Target, a Na+-driven multidrug efflux pump from Streptococcus (possibly a single domain): MTKTIYTLALVDDKNNLQKTFFTTLSQEFSYLFHITIVRQLTTEQLKKAQAIFTFQNLEASLPVLYFNQADKEQGFTVSDHTFTDSQQTLRLAKYLMQFYQALAPHFLTYLPLQARIADHQGQIIFDNHRFNGNFFASDKHDVIEDWILTDLHKAATGSKLYLIPTASQDHIYMQQYQALYDDTKQFVGVYDMILDFKPMLQHYLEETGQAIVGWSDVTSGPSLSDHF

Starting minibinder, 87 residues: GISMKEFLEVLKKYAHDNSFLLYLYGRLKYLYENDEEFRKIIEENKDEVEEKVEKAADYLEKYGSVDAGDIPEEFRELISLLDDLFR

Predicted starting complex, target first:
């Protein structure tokens, strides 16, 4: 279950349609939004809320989703049939889902590694911005570079793994590009991940009592603690 | 020193069958061709950049490859310069 969005629904005192609409919305979409209906916005409420629903024009620091009772250009038009006409209900659900998806945190945002996702054209559509301080590992552009896409499409596994150039051996940054396919095997995008392999390798060597043979740091020579 | 464009030609010459050089070539070529900020910073630091890329290019012309497990000083210095310039 993804997190529900704490939402303030601002109503006008003189319009029972708004209160009735947000009451029904709260009941039918409780898995997306936790709605508190209010007549005014207090500082204390705004500190706890993540979004606002309203029929009014509102300047706010929080994201605002608009509704209206006239066929206005902005906002979703609400009527007495919004919840009884299947087409109106489906349009409402789409409107709510698009807003929810723009606000809900993704698990990928919290990954302790740099992760990006691109669509089938190579355009970056998700980036968790996990900076690592290395030029070749830093985010540069909002597209997957064409030479990478070309190289990836030549790979039989749909995967390419690169060792990122670094000035030192303090980190072993590995970058993986992976072609993504849907259930009909159509190419839908690319996963781009950077992780520091060194702590994983170090852990493996320590647990197994093994060492890397041929590590050529001329200043220290091979050892388990100094070289891996 | 040599220019970044000249360095890219040297990288291209030696990048076949060497994934470290292929990655370096691909990344730098993309930025050189598509990133105005990259080109500006390279030009603003032209003397130092051209010194470092010349050393790396000379290494490649002499040895023909780079061992990714033991990156030579010439390449480490270039990487470190880029880290500093684009911090």
């Amino acid at each position: 279950m993804t997190k529900t969005i704490y939402t303030l629904a601002l109503v006008d005192d003189k319009n029972n349609l708004q209160k009735t609409f947000f009451t029904t919305l709260s009941q039918e979409f409780s898995y997306l939004f936790h709605i508190t209906i209010v007549r005014q916005l207090t500082t204390e409420q705004l500190k706890k809320a993540q979004a606002i629903f309203t029929f009014q024009n509102l300047e706010a620091s929080l994201p605002v989703l608009y509704f209206n009772q006239a066929d206005k250009e902005q906002g979703f038009t609400v009527s007495d049939h919004t919840f009884t006409d299947s087409q109106q209900t489906l349009r409402l659900a789409k409107y709510l889902m698009q807003f929810y998806q723009a606000l809900a945190p993704h698990f990928l945002t919290y990954l302790p590694l740099q992760a990006r996702i691109a669509d089938h054209q190579g355009q970056i559509i998700f980036d968790n911005h996990r900076f690592n301080g290395n030029f070749f590992a830093s985010d540069k552009h909002d597209v997957i570079e064409d030479w990478i896409l070309t190289d990836l499409h030549k790979a039989a596994t749909g995967s390419k793994l690169y060792l990122i150039p670094t000035a030192s051996q303090d980190h072993i940054y590995m970058q993986q590009y992976q072609a993504l396919y849907d259930d009909t095997k159509q190419f839908v995008g690319v996963y781009d991940m950077i992780l520091d392999f060194k702590p994983m390798l170090q852990h493996y060597l320590e647990e197994t009592g093994q060492a890397i043979v041929g590590w050529s740091d001329v200043t220290s020579g091979p050892s388990l603690s100094d070289h891996f | 020193g040599i220019s970044m464009k000249e360095f890219l030609e040297v990288l291209k010459k030696y990048a076949h069958d060497n994934s470290f050089l292929l990655y370096l070539y691909g990344r730098l070529k993309y930025l050189y061709e598509n990133d105005e900020e990259f080109r500006k910073i390279i030009e603003e630091n032209k003397d130092e950049v051209e010194e470092k890329v010349e050393k790396a290019a000379d290494y490649l012309e002499k040895y023909g490859s780079v061992d990714a497990g033991d990156i030579p000083e010439e390449f480490r210095e270039l990487i470190s310069l880029l880290d500093d310039l684009f911090r």

The site consisted largely of target loops, with aromatic F135 and F136, polar H141 and E145, and the P165–A167 stretch, alongside helical W147 and strand residues Y162 and L163. The binder met it mainly through helices 2 and 4. All structures and binding effects were computed rather than measured. Each design was built on the current lead, initially the starting binder, and compared with it; substitutions were carried forward only where stated.

## Design 1: A68→F

Binder loop residue A68 grazed target L163. Where A68→F was made, predicted affinity fell steeply. No reliable binding pose emerged, so the contacts offered no explanation.

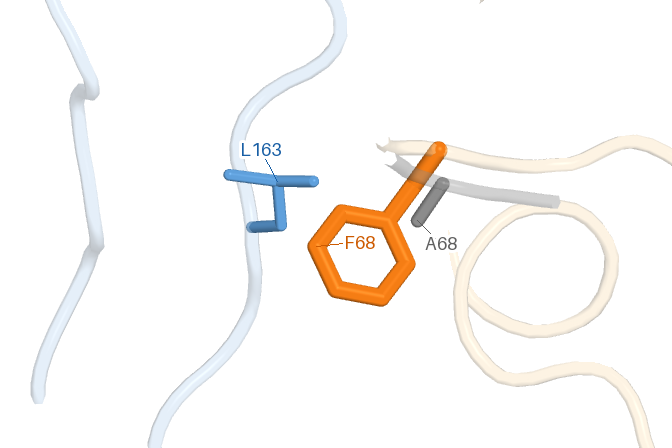
A68→F beside target L163, with the old side chain gray, the new one orange and the target blue. In every panel, a dashed line is a polar contact in that particular model; only those that persist from model to model count as bonds in the text.

## Design 2: F20→Y

F20, in binder helix 2, rested on target P165. After F20→Y, the binder was predicted to bind more tightly, and this design became the current lead. Tyrosine kept the proline contact, while binder Y23 lost a hydrogen bond to the target F136 backbone. Aromatic rings generally sit well against proline, but the contacts did not explain the hydroxyl's benefit.

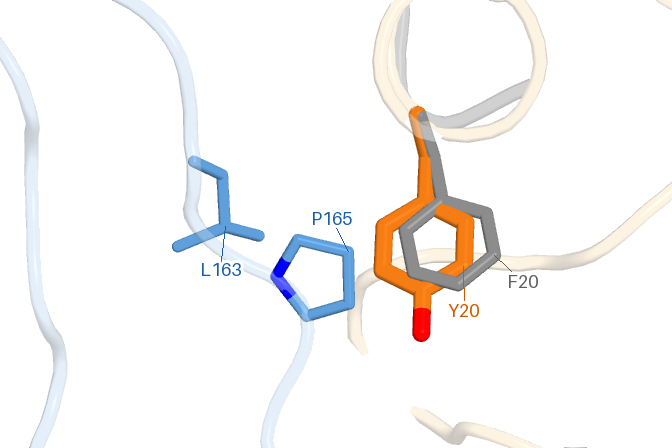
F20→Y with target L163 and P165.

## Design 3: L22→E and L24→F

In binder helix 2, L22 had no stable target partner, and L24 lay against target F136 and P165. The pair amounted to a predicted upgrade to binding and was carried forward. F24 kept both partners, E22 sat near the like-charged target D151, and binder Y23 regained its backbone hydrogen bond. The larger ring may have filled this nonpolar patch better, though neither substitution was tested alone.

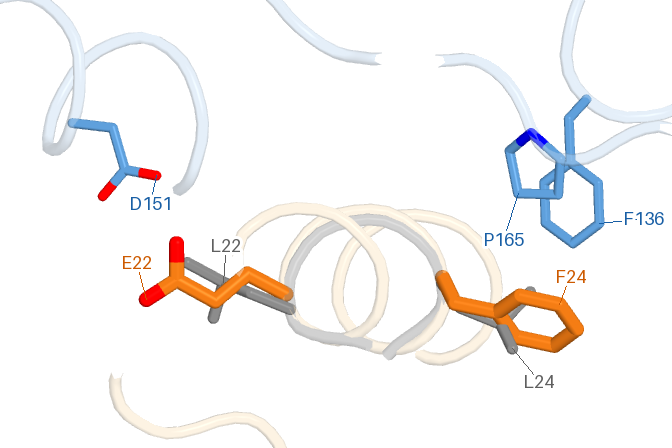
L22→E and L24→F with target F136, D151 and P165.

## Design 4: R87→S

The binder's terminal R87 made no persistent target contact. If R87→S was introduced, modelled binding stayed about the same. Serine was equally unengaged, which probably explained the tolerance.

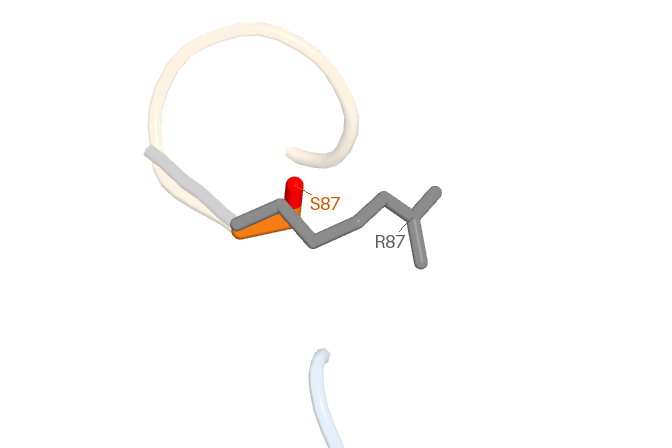
R87→S, with no target residue close enough to draw.

## Design 5: Y63→H

Y63, in binder helix 3, lay outside the interface. Once the Y63→H variant was considered, binding was expected to stay level with the current lead. Histidine likewise found no target partner.

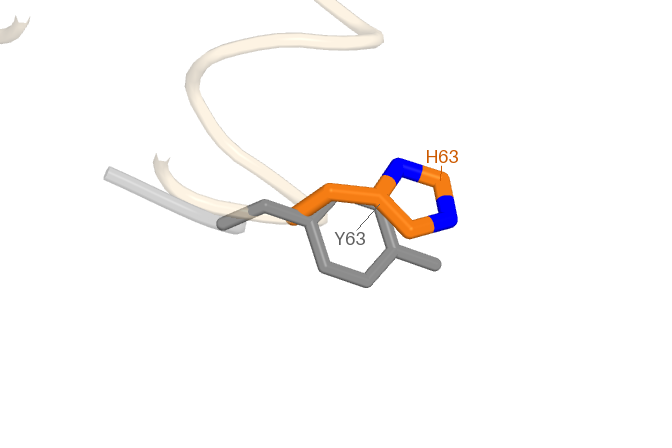
Y63→H, with no target residue nearby.

## Design 6: Y20→R and Y30→N

Binder Y20 touched target P165, while Y30, further along helix 2, leaned on target H141 and E145. Where both substitutions were made, computed affinity dropped sharply. R20 contacted target L163 instead of the proline, and N30 hydrogen-bonded to target E145 but left H141. New polar contacts, including one from binder D70 to target Q169, apparently could not replace the aromatic packing.

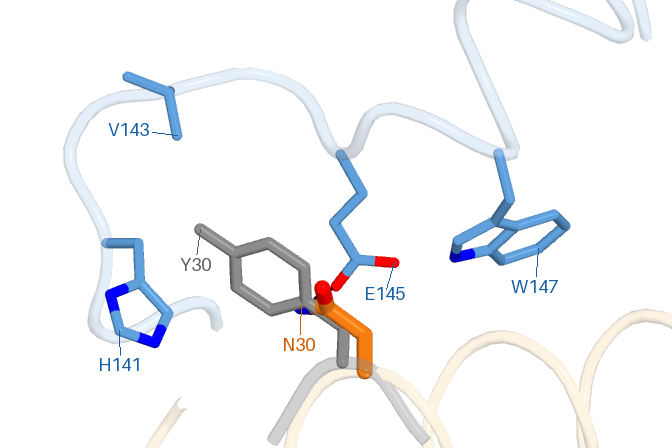
Y30→N with target H141, V143, E145 and W147.

## Design 7: Y20→N and R76→N

Binder Y20 covered target P165, and R76 in helix 4 met target A167. After these substitutions, the binder was predicted to bind far more loosely. N20 only brushed target L163, and N76 skimmed target T166 and A167. The short, polar side chains probably left both surfaces poorly covered.

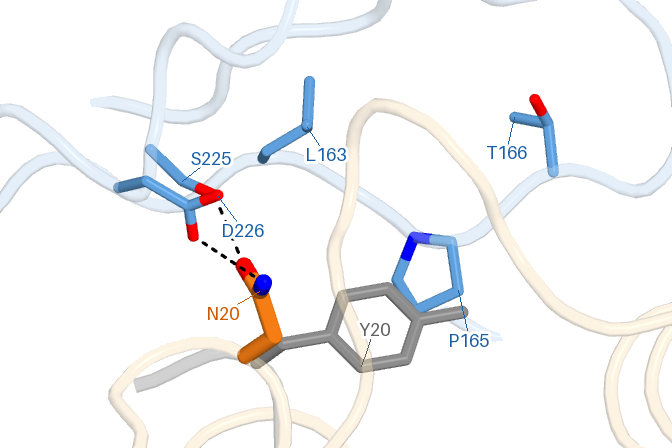
Y20→N with target L163, P165, T166, S225 and D226.

## Design 8: Y30→D and I79→F

Binder Y30 contacted target H141 and E145, and I79 in helix 4 lay along target P165–A167. Together the substitutions represented a large predicted downgrade. F79 kept the same partners, while D30 hydrogen-bonded to target H141 but brought a negative charge near E145. Binder Y23 and L28 each lost an interaction with target F136. Charge repulsion, crowding by the new ring, or both may have been responsible.

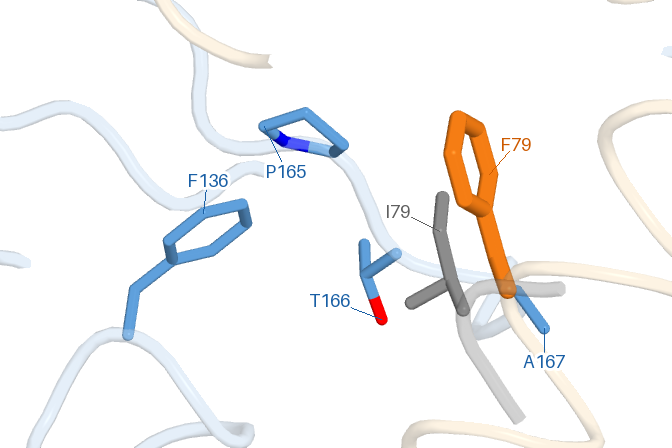
I79→F with target F136, P165, T166 and A167.

## Design 9: G26→F and D83→Y

The backbone of binder G26, in helix 2, hydrogen-bonded to target W147, and D83 in helix 4 bonded to the target F135 backbone. With both substitutions introduced, modelled binding weakened. F26 lay against target W147, while Y83 spread over target N134–F136 and T166 and bonded to the P165 backbone. The added packing seemingly did not repay the loss of the original hydrogen bonds and of binder D35's hold on target H141.

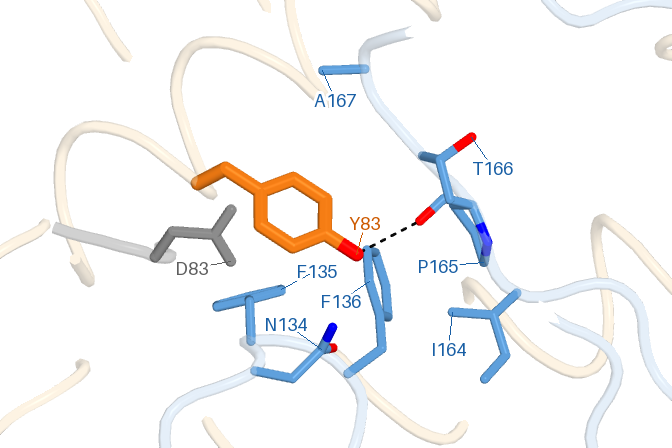
D83→Y with target N134–F136 and I164–A167.

## Design 10: G69→D

Binder loop residue G69 lightly touched target Q169. For the G69→D variant, binding was expected to match the current lead. Aspartate merely grazed target W215, consistent with a peripheral position.

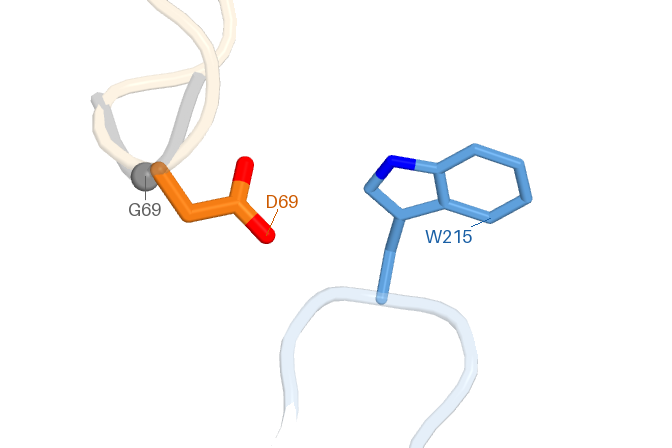
G69→D beside target W215.

## Design 11: F86→E

F86, in the binder's terminal loop, sat against target F135. Where F86→E was made, predicted affinity declined. Glutamate scarcely reached target N134, and binder Y23 and L28 lost their packing against target F136. A carboxylate was probably a poor replacement for a ring beside the nonpolar target F135.

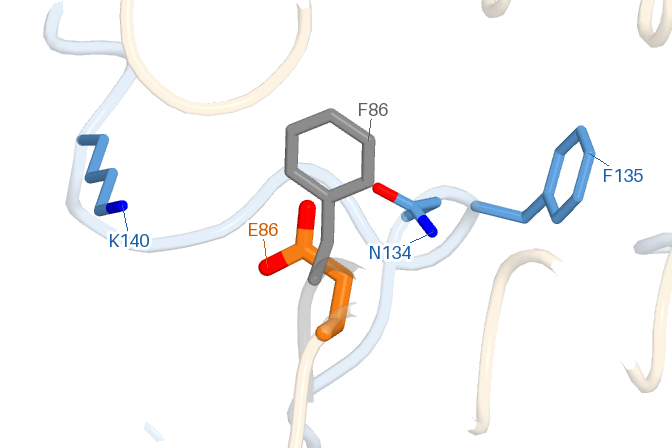
F86→E with target N134, F135 and K140.

## Design 12: Y20→S and R76→L

Binder Y20 and R76 contacted target P165 and A167, respectively. After both were substituted, the binder was expected to bind more loosely. L76 preserved its contact, but S20 had no lasting partner, and binder I79 lost target T166 and A167. Removal of the ring at position 20 was again a plausible cause, although it was not isolated.

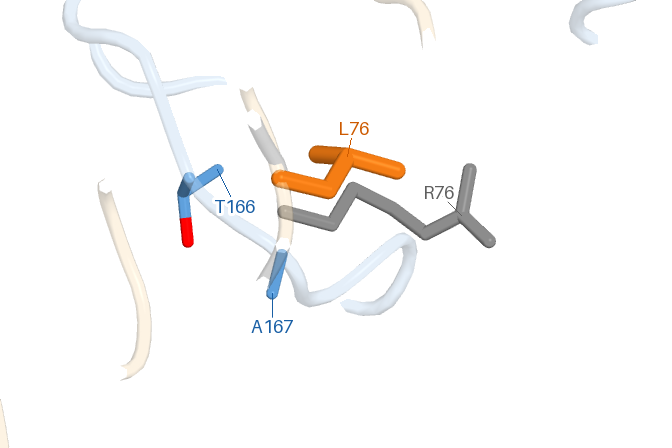
R76→L with target T166 and A167.

## Design 13: L28→I and L82→P

Binder L28 in helix 2 and L82 in helix 4 both pressed against target F135 and F136. The combination was a major downgrade to computed binding. I28 retained only target F136, P82 disengaged, and binder D83 lost its bond to the target F135 backbone. Besides removing hydrophobic contact, proline may have distorted helix 4.

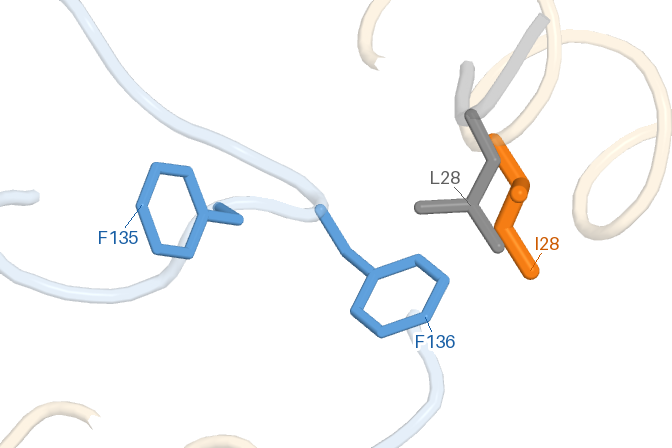
L28→I with target F135 and F136.

## Design 14: I71→T

Binder loop residue I71 had no consistent target contact. If threonine was introduced there, predicted binding was essentially unchanged. T71 also stayed clear of the target, so its added polarity presumably mattered little.

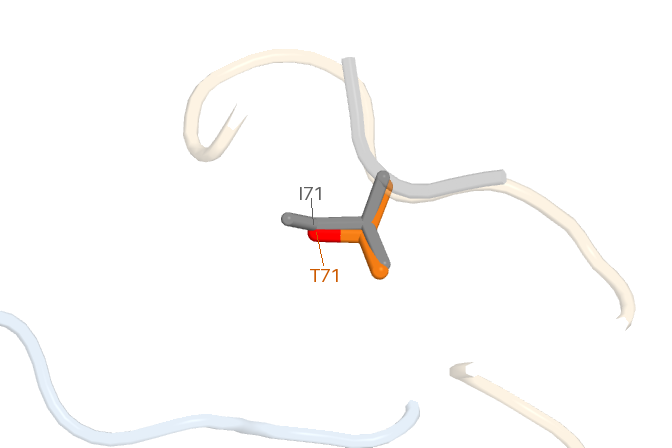
I71→T, with no target residue within drawing range.

## Design 15: Y23→R

Y23, in binder helix 2, nestled among target F136, W147, Y162, I164 and P165, hydrogen-bonding to Q175 and the F136 backbone. Once Y23→R was made, binding was expected to decrease relative to the current lead. Arginine formed a salt bridge with target E145 and kept the Q175 bond, but lost F136 and I164; binder R27 also stopped packing against target E145. A charged group probably suited this largely hydrophobic pocket poorly.

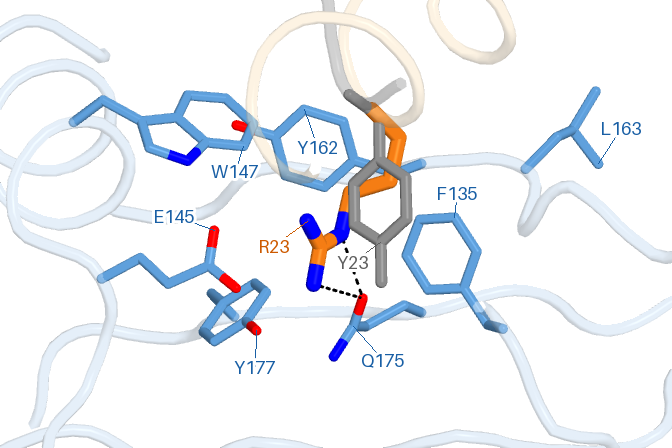
Y23→R with target F135, E145, W147, Y162, L163, Q175 and Y177.

## Design 16: F38→Y and L82→R

Binder F38, in helix 3, abutted target F135, and L82 touched target F135 and F136. Where both were replaced, modelled affinity plunged. The pose shifted: Y38 only skimmed target F135, R82 lay on target N134 near the like-charged K140, and binder F24 and L28 lost target F136. Added polarity around the target's phenylalanines, perhaps with charge repulsion, likely disrupted the fit.

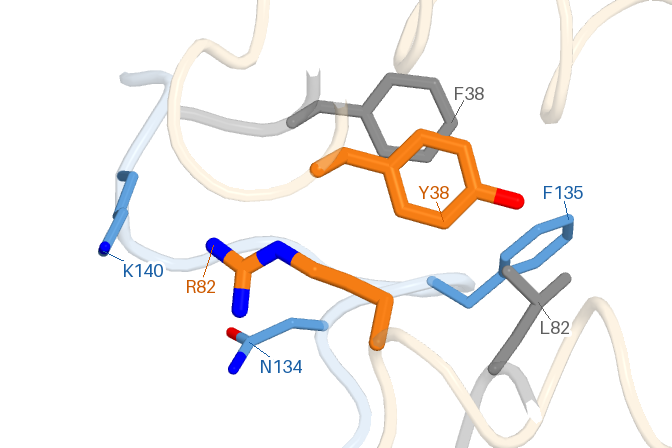
F38→Y and L82→R with target N134, F135 and K140, the old binder overlaid on the new pose.

## Design 17: Y20→F and F24→L

Binder Y20 and F24 shared target P165, and F24 also met target F136. After both reverted to their starting residues, the binder was predicted to bind less tightly. F20 still touched the proline, but L24 reached only target F136. Because binder E22 remained, the result suggested that it could not account for the earlier gains alone.

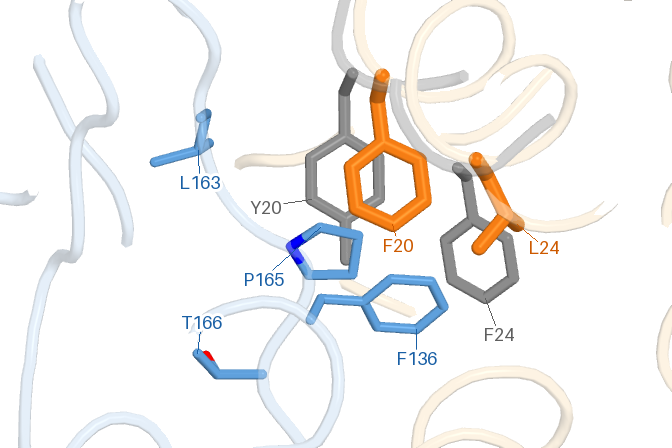
Y20→F and F24→L with target F136, L163, P165 and T166.

## Design 18: Y23→L and F86→Y

Binder Y23 occupied the pocket around target W147 and Y162, and F86 rested on target F135. The pair constituted a predicted upgrade to binding and was retained. L23 kept target W147, Y162 and I164, giving up F136, P165 and the tyrosine's hydrogen bonds. Y86 kept target F135, added K140 and hydrogen-bonded to H141. Binder S19 and E22 gained contact with target Y162, and S19 bonded to the target L163 backbone. The smaller leucine may have let helix 2 settle while the new hydroxyl reached a polar partner, but their contributions were not separated.

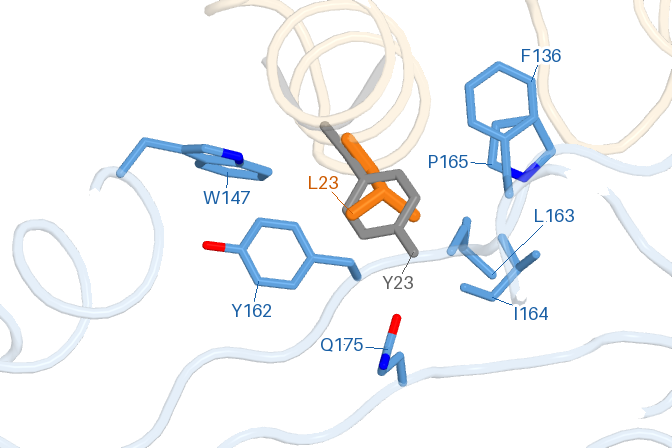
Y23→L with target F136, W147, Y162–P165 and Q175.

## The resulting binder

Design 18 was the best overall, with a confidently modelled interface and far better predicted binding than the start. It carried F20→Y, L22→E, Y23→L, L24→F and F86→Y.

Final sequence: GISMKEFLEVLKKYAHDNSYLELFYGRLKYLYENDEEFRKIIEENKDEVEEKVEKAADYLEKYGSVDAGDIPEEFRELISLLDDLYR

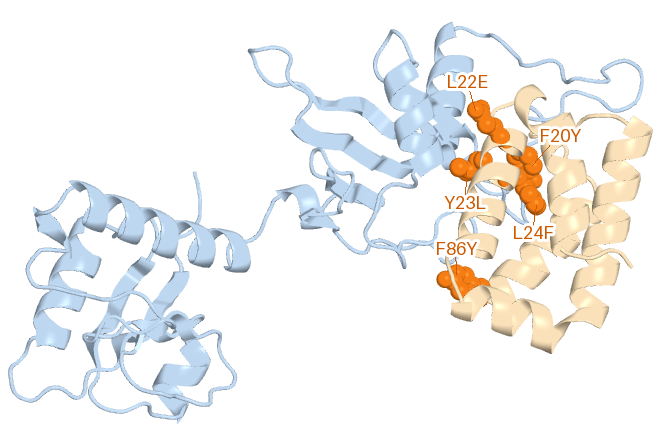
The final complex, with the target pale blue, the binder pale orange and side chains that differ from the start as orange spheres.

## What the predictions favored

The predictions favored hydrophobic cover for target F135 and F136, supplied by binder F24, L28, L31, F38, L82 and an aromatic residue at 86. Target P165 was best served by binder Y20 and F24, alongside I79. The pocket at target W147, Y162 and I164 suited an uncharged, hydrophobic side chain at binder position 23. Around this core, the best design retained polar links from binder R27 to target E145, Q175 and Y177, from binder G26 to target W147, from binder D35 to target H141, and from binder D83 to the target F135 backbone.

The substitutions tried at binder positions 63, 69, 71 and 87 were neutral, whereas phenylalanine at 68, arginine at 23 and glutamate at 86 were each disfavored. Paired substitutions argued, less conclusively, against removing the rings at 20 and 30, placing bulky aromatics at 26 and 83, putting proline in helix 4, and bringing like charges close to target E145 or K140.